# Side-chain replacements in a minibinder for a Streptomyces barstar family protein

The target is a barstar family protein from Streptomyces.

Target sequence: MKCDWWTDLPPWVHGVSKSKAIEVIERSPSSIVIFRLQGSGMRDTHDLFLEFKRKMSFPGYFGHNWPALEDCLFDMTWLPSPGGYLLLIDDWSLVLSESKDEIPVLLRILEDAGSSWSQYPEAGVPFNTLLVREDEEGDV

Starting minibinder: MTWEDYRKARKELFKVSPKLARKLVKNKKASSLLEEGKPEEFKKVVREILSDPEVEKNPELKKQLEKLLQ

Predicted starting complex, target first:
């Protein structure tokens, strides 16, 4: 059965409930590299760049700005060879809550990462992001 | 050169050769391109990439990369 979280087809950014996120982690194939970022620690851009660096082990060339974040997401060579990537952002409602006008930039970068990896030569590589909401009504 | 010029060239290069795209990323000071002029070290890497047969086979990609030398 195909799942939206491991496909190289659009969309690559998904809103999910906390319970769905737990299920996705438990069912993830061993070939998928999973990253978990805490939205409660990413209320502005400065903290967002630090959380990405910490949780995805960004290398020393990371410059702590939007272009540098995008560069790292295209590189990923400091990690094992990809079967695919899954990025979970917990507490999505808190992300950039102190810089909300930057949210479209983040979403563009994450969608573009998914699009670019899907065009990897020979075979597309899944790169999907789950935006996890604590109080999402889908938990009903 | 602008950040959008860089992004466009990198995305096209990635489709052709992820190895060359990563060479561009690792040997480029991306934040510097948005803040100051065109460092000679960056341009040397772009010229190296332009001479690769995979790039020479792709006229649109070649155009995109040549914009980075300006």
């Amino acid at each position: 059965m195909k799942c939206d979280w491991w496909t190289d087809l659009p969309p690559w950014v998904h809103g999910v409930s906390k319970s769905k996120a737990i299920e996705v982690i438990e069912r993830s194939p061993s070939s998928i590299v999973i990253f978990r970022l805490q939205g409660s620690g990413m209320r502005d851009t400065h903290d967002l760049f630090l959380e990405f660096k910490r949780k995805m082990s960004f290398p020393g060339y990371f410059g702590h700005n939007w272009p540098a974040l995008e560069d790292c997401l295209f590189d990923m060579t400091w990690l094992p060879s990809p079967g695919g990537y899954l990025l979970l952002i917990d507490d999505w409602s808190l992300v950039l809550s102190e810089s909300k006008d930057e949210i479209p930039v983040l979403l563009r970068i994450l969608e573009d990462a998914g699009s670019s990896w899907s065009q990897y030569p020979e075979a597309g590589v899944p790169f999907n992001t789950l935006l996890v909401r604590e109080d999402e009504e889908g938990d009903v | 050169m602008t950040w959008e010029d860089y992004r466009k060239a990198r995305k096209e290069l990635f489709k052709v050769s992820p190895k060359l795209a990563r060479k561009l990323v690792k040997n480029k000071k991306a934040s510097s391109l948005l803040e100051e002029g065109k460092p000679e070290e960056f341009k040397k890497v772009v010229r190296e990439i332009l001479s690769d047969p995979e790039v020479e086979k792709n006229p649109e990609l070649k155009k995109q990369l040549e914009k980075l030398l300006q």

All structures and binding effects here come from computation, not from measurement.

## K26T

Problem: Is K26T, in the binder's second helix, predicted to reduce binding to the target?

Solution: Yes, it reduces predicted binding. K26 hydrogen bonds to target T77, and the shorter threonine probably cannot span that distance, although the variant's position on the target is uncertain. The starting sequence remains the working design.

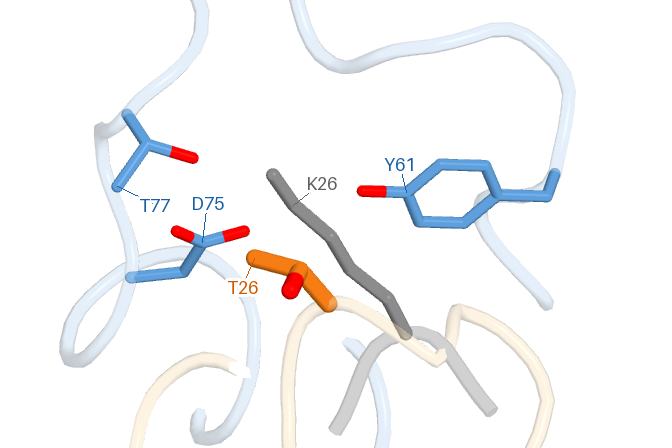
K26T is shown with target Y61, D75 and T77, with the old side chain gray, the new one orange and target residues blue. Here and below, any dashes link polar atoms that lie close in one sampled model; the description keeps to bonds found in a majority of the models.

## F14H

Problem: Does the F14H variant lose modelled affinity for the target?

Solution: Yes, much of it is lost. F14, in the binder's first helix, rests against target F74, S116, W117 and Y120. The smaller, more polar histidine likely suits this largely aromatic patch poorly. No reliable binding arrangement emerges, and F14 stays.

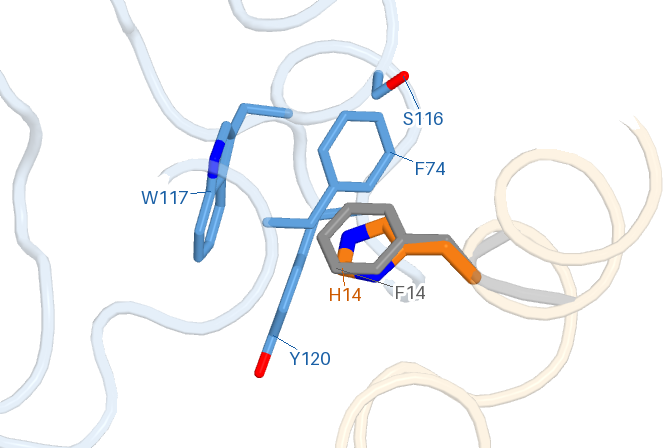
F14H, overlaid on the earlier pose, is shown with target F74, S116, W117 and Y120.

## R7D and L34F

Problem: What is the expected affinity change for the R7D and L34F variant?

Solution: A large decrease. In the first helix, binder R7 forms salt bridges with target E70 and D112, while L34 in the third lies against target P67. Aspartate would bring negative charge between acidic residues, and phenylalanine might crowd the proline. The variant cannot be placed with confidence, and neither replacement can be blamed alone. Both are dropped.

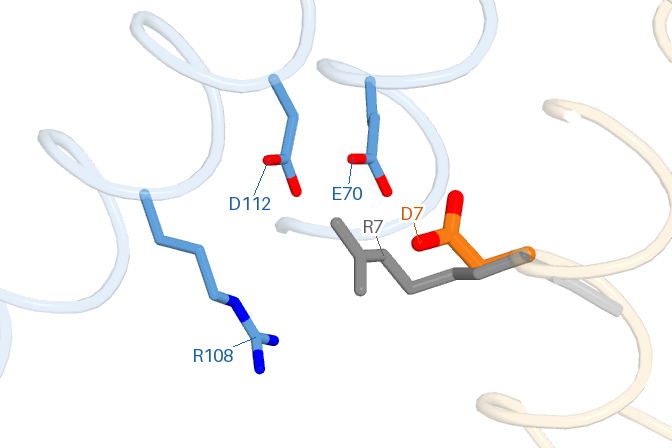
R7D, overlaid on the earlier pose, is shown with target E70, R108 and D112.

## R22F

Problem: For the R22F variant, indicate the direction of any predicted change in binding.

Solution: Sharply downward. From the second helix, binder R22 lies against target D75 and T77 and hydrogen bonds to the D75 backbone. A phenyl ring has neither a donor for that bond nor a positive charge, which may explain why no dependable complex is modelled. R22 is kept.

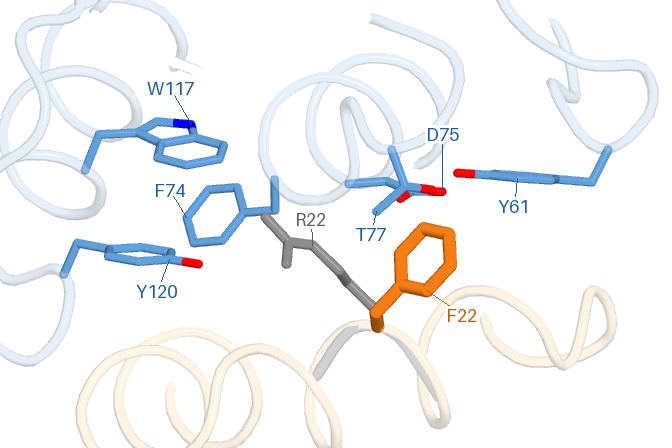
R22F, overlaid on the earlier pose, is shown with target Y61, F74, D75, T77, W117 and Y120.

## S31G

Problem: Can I order S31G without worrying about losing binding?

Solution: Going by the prediction, yes: binding should improve greatly. S31, in the binder's third helix, only grazes target N65, whereas G31 makes a backbone hydrogen bond to target D71. Removing the side chain plausibly lets the helix settle closer. Binder K29 now meets target Y61, and binder E35 meets target N65 and P67, although binder K15 loses its hydrogen bond to target Q119. This variant becomes the working design.

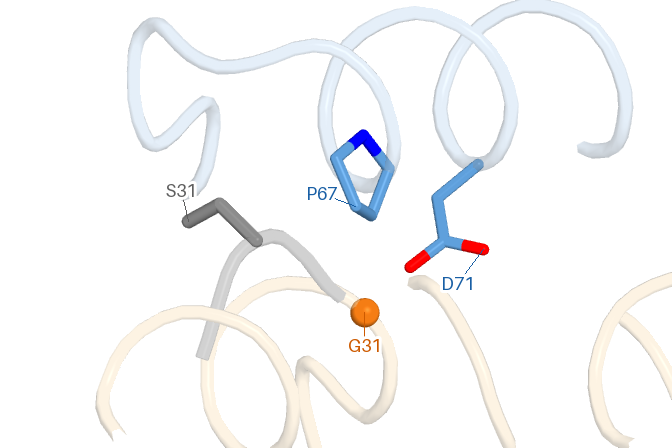
S31G, with the old binder overlaid on the new pose, is shown with target P67 and D71.

## K15L and E35P

Problem: Evaluate the effect of K15L with E35P on the binder's computed affinity.

Solution: Computed affinity decreases greatly. Binder K15, in the first helix, leans on target Q119, and E35, in the third, on target N65 and P67. Leucine removes a charge beside a polar partner, and proline can distort a helix. Either could be responsible, and the variant's pose is too uncertain to tell. Neither is kept.

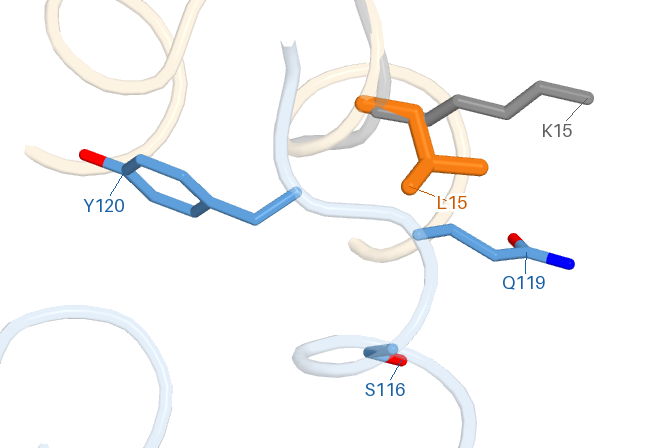
K15L, overlaid on the earlier pose, is shown with target S116, Q119 and Y120.

## V25W

Problem: Does V25W reduce modelled binding to the target?

Solution: Yes, it reduces it. V25, in the binder's second helix, sits against target D71. Tryptophan keeps that contact, reaches target F74 and D75, and hydrogen bonds to D75. However, neighboring binder K26 loses its contact with target Y61 and its hydrogen bond to T77. The bulky ring seems to cost more next door than it gains, and V25 stays.

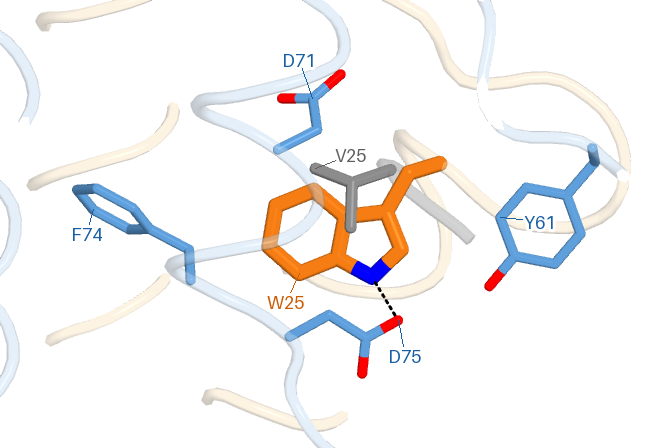
V25W is shown with target Y61, D71, F74 and D75.

## R7Q

Problem: Is the R7Q variant predicted to lose affinity for the target?

Solution: Yes, the predicted loss is large. Neutral glutamine would relieve the like-charge pairing of binder R7 with target R108, but it cannot form the salt bridges to target E70 and D112. The variant finds no convincing pose, which suggests that those bridges outweigh the repulsion. R7 is retained.

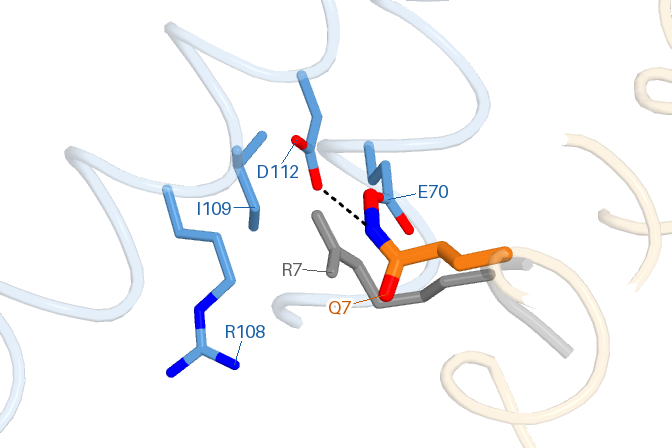
R7Q is shown with target E70, R108, I109 and D112.

## R22F with G31 in place

Problem: What affinity change is expected from R22F in the working design that carries G31?

Solution: A large decrease. Here binder R22 hydrogen bonds to target Y120 as well as the D75 backbone, and phenylalanine can do neither. Again there is no trustworthy pose, so the gain from G31 apparently cannot cover the loss. The working design is unchanged.

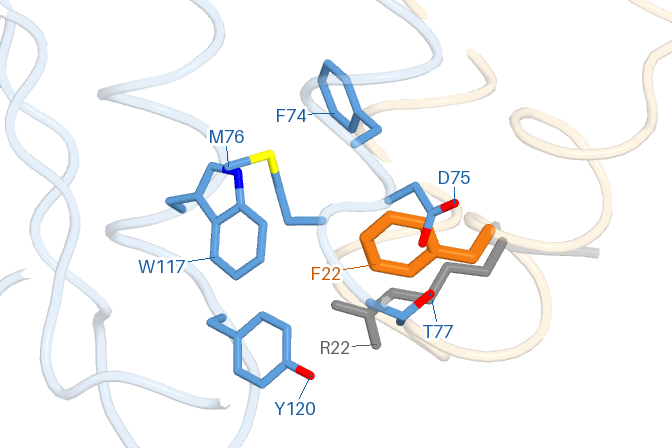
R22F, overlaid on the earlier pose, is shown with target F74, D75, M76, T77, W117 and Y120.

## V25I

Problem: For the V25I variant, which way does computed binding move, if at all?

Solution: Downward: it deteriorates. Isoleucine keeps valine's contact with target D71 and adds one with D75, so the contacts do not explain the drop. As with tryptophan, extra bulk beside these acidic residues may be unwelcome. The binder keeps V25.

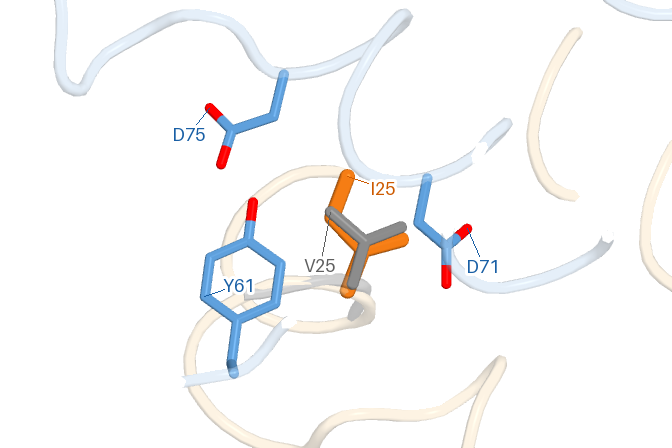
V25I is shown with target Y61, D71 and D75.

## R10Q and R22Y

Problem: Can I order R10Q with R22Y and expect to keep binding?

Solution: No, predicted binding drops steeply. R10, in the binder's first helix, forms salt bridges with target E70 and D71 and lies against F74, while binder R22 bonds to the target's D75 backbone and Y120. Both replacements remove positive charge facing an acidic surface, a likely cause, though their shares cannot be separated. The complex is not modelled reliably, and both arginines stay.

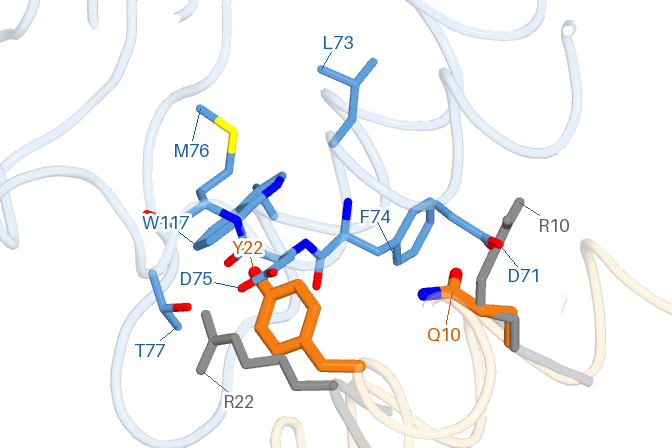
R22Y and R10Q, overlaid on the earlier pose, are shown with target D71, L73, F74, D75, M76, T77 and W117.

## K26R

Problem: Evaluate the effect of K26R on modelled affinity for the target.

Solution: Modelled affinity falls a long way. Binder K26 now lies along target Y61 and D75 while hydrogen bonding to T77. Arginine preserves the charge, yet the variant has no well-defined placement. Its broad, flat tip perhaps fits badly where lysine's small amine works. K26 remains.

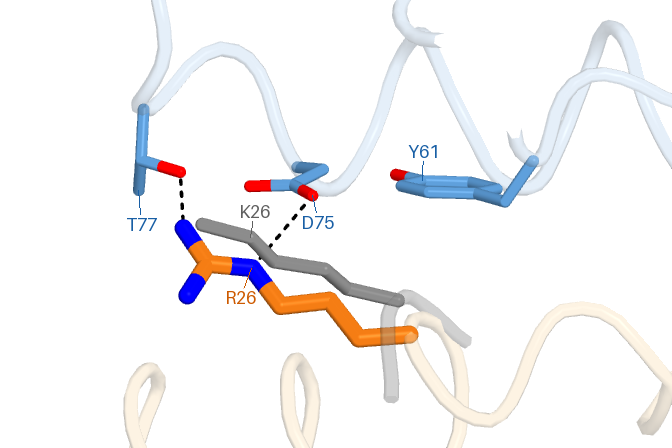
K26R is shown with target Y61, D75 and T77.

## E35G and N58H

Problem: Are E35G and N58H together predicted to reduce binding?

Solution: No, they greatly increase predicted binding. In the third helix, binder E35 rests on target N65 and P67, which G35 only brushes. Binder position 58, in a loop, makes no lasting target contact as either residue. Elsewhere, binder K11 gains contacts with target F74 and S115, and binder F14 trades target S116, W117 and Y120 for D75.

Shedding a negative side chain near an acidic face may help the binder reseat, but neither replacement is tested alone. Both enter the working design.

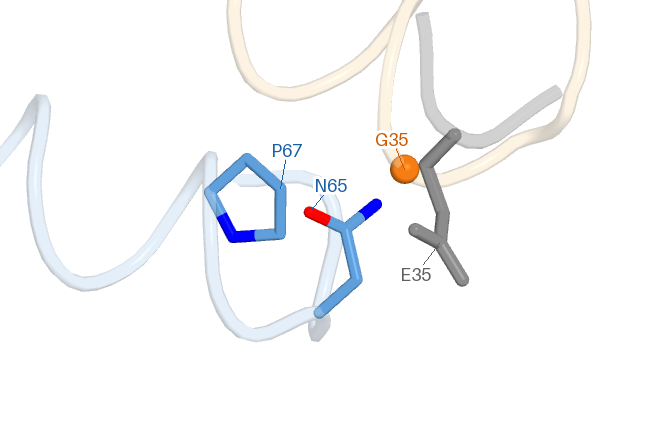
E35G is shown with target N65 and P67.

## K11T and F14Y

Problem: Does the variant with K11T and F14Y, both in the first helix, lose computed affinity?

Solution: Yes, a great deal is lost. Binder K11 forms a salt bridge with target D112, hydrogen bonds to S115 and touches F74 and S116, whereas T11 hardly reaches F74. Binder Y14 stays on target F74 and bonds to its backbone, but gives up F14's contact with D75.

Binder R22 also loses its bond to the target D75 backbone, R7 packs less against target E70, and K15 swaps packing on target Q119 for a hydrogen bond. Losing lysine's polar contacts is a plausible cause, but tyrosine may contribute. Both replacements are discarded.

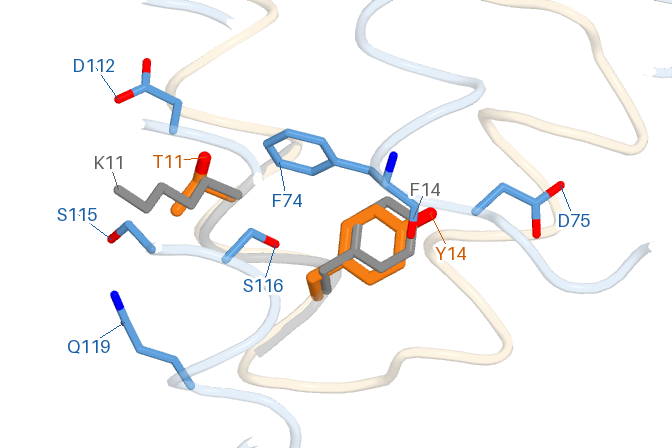
F14Y and K11T are shown with target F74, D75, D112, S115, S116 and Q119.

## K11L and E36W

Problem: What is the expected affinity change for K11L combined with E36W?

Solution: A large decrease. Leucine cannot reproduce binder K11's bonds to target D112 and S115. Binder E36, in the third helix, only skims target G63 and N65, and tryptophan adds considerable bulk there. With no credible pose, the cause stays open, though the result again fits a need for K11. Neither is carried forward.

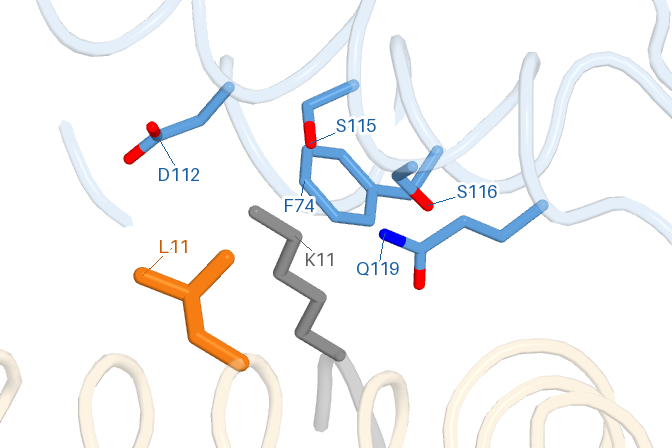
K11L is shown with target F74, D112, S115, S116 and Q119.

## G31S

Problem: For G31S, which restores the starting residue, indicate the direction of any predicted change in binding.

Solution: Steeply downward. Binder G31's backbone hydrogen bond to target D71 disappears, and S31 has no consistent target contact. Binder W3 loses target V105, and binder K11 loses target S115. Binder F14 returns to target S116, W117 and Y120, evidently without making up the difference. Even a small side chain here seems to shift the whole binder, so G31 stays.

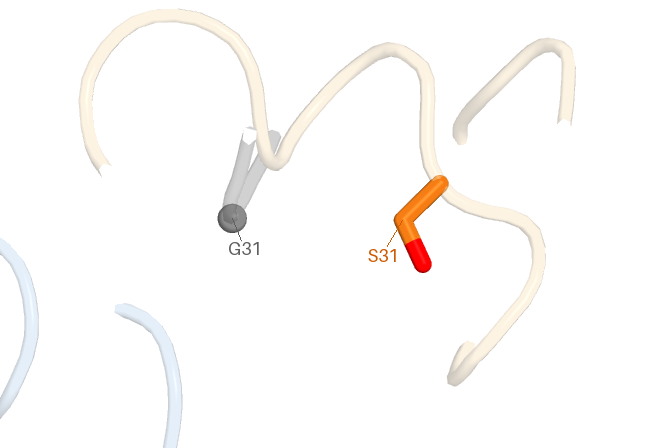
G31S is shown with the old binder overlaid on the new pose and no target residue close enough to draw.

## K26Y

Problem: Can I order K26Y without worrying about losing binding?

Solution: No, binding is expected to drop heavily. Binder Y26 keeps lysine's contacts with target Y61 and D75 and adds W78, but lacks the hydrogen bond to T77. Farther off, binder K11 loses target F74, the D112 salt bridge and the S115 hydrogen bond. The ring may tilt the binder away from these partners. K26 is kept.

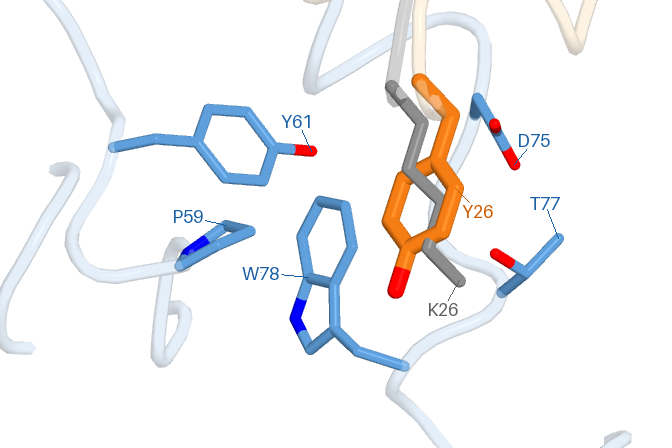
K26Y is shown with target P59, Y61, D75, T77 and W78.

## What the target wants from a binder

The best design carries S31G, E35G and N58H. Its interface is modelled with confidence, and its predicted binding is far better than that of the start.

Final sequence: MTWEDYRKARKELFKVSPKLARKLVKNKKAGSLLGEGKPEEFKKVVREILSDPEVEKHPELKKQLEKLLQ

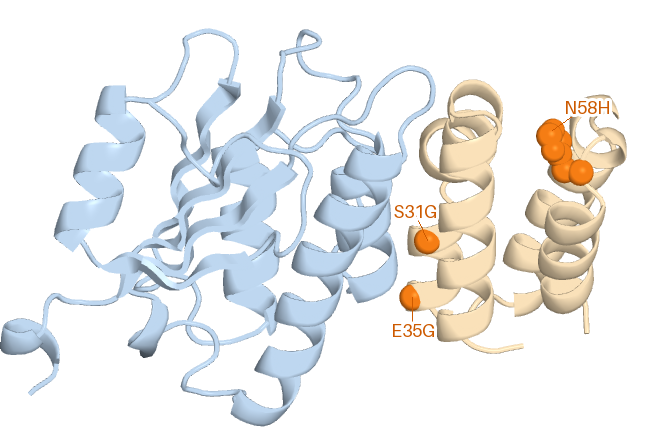
The final complex shows the target in pale blue, the binder in pale orange and the side chains that differ from the start as orange spheres.

The predictions favor long, positive side chains facing the target's acidic residues: binder R7 at target E70 and D112, R10 at E70 and D71, K11 at D112, and R22 at D75. The evidence is direct for R7 and R22, while R10 and K11 change only alongside other replacements. At binder position 26, lysine bonding to target T77 is preferred over threonine, tyrosine and even arginine.

They also favor phenylalanine at binder position 14, against target F74, and compact valine at 25, against D71. Binder W3 covers target W66, P67, V105 and I109, binder E4 pairs with target R108, Y6 bonds to target D71, and P18 meets target Y120 and P121, though none of these binder residues is varied.

In the binder's third helix, the predictions favor glycine at 31, whose backbone can reach target D71, and glycine at 35, with the caveat that it arrives together with H58. They argue against removing the positive charges, making position 14 more polar, or adding bulk at 25, 26 or 31, even when a larger side chain touches more of the target.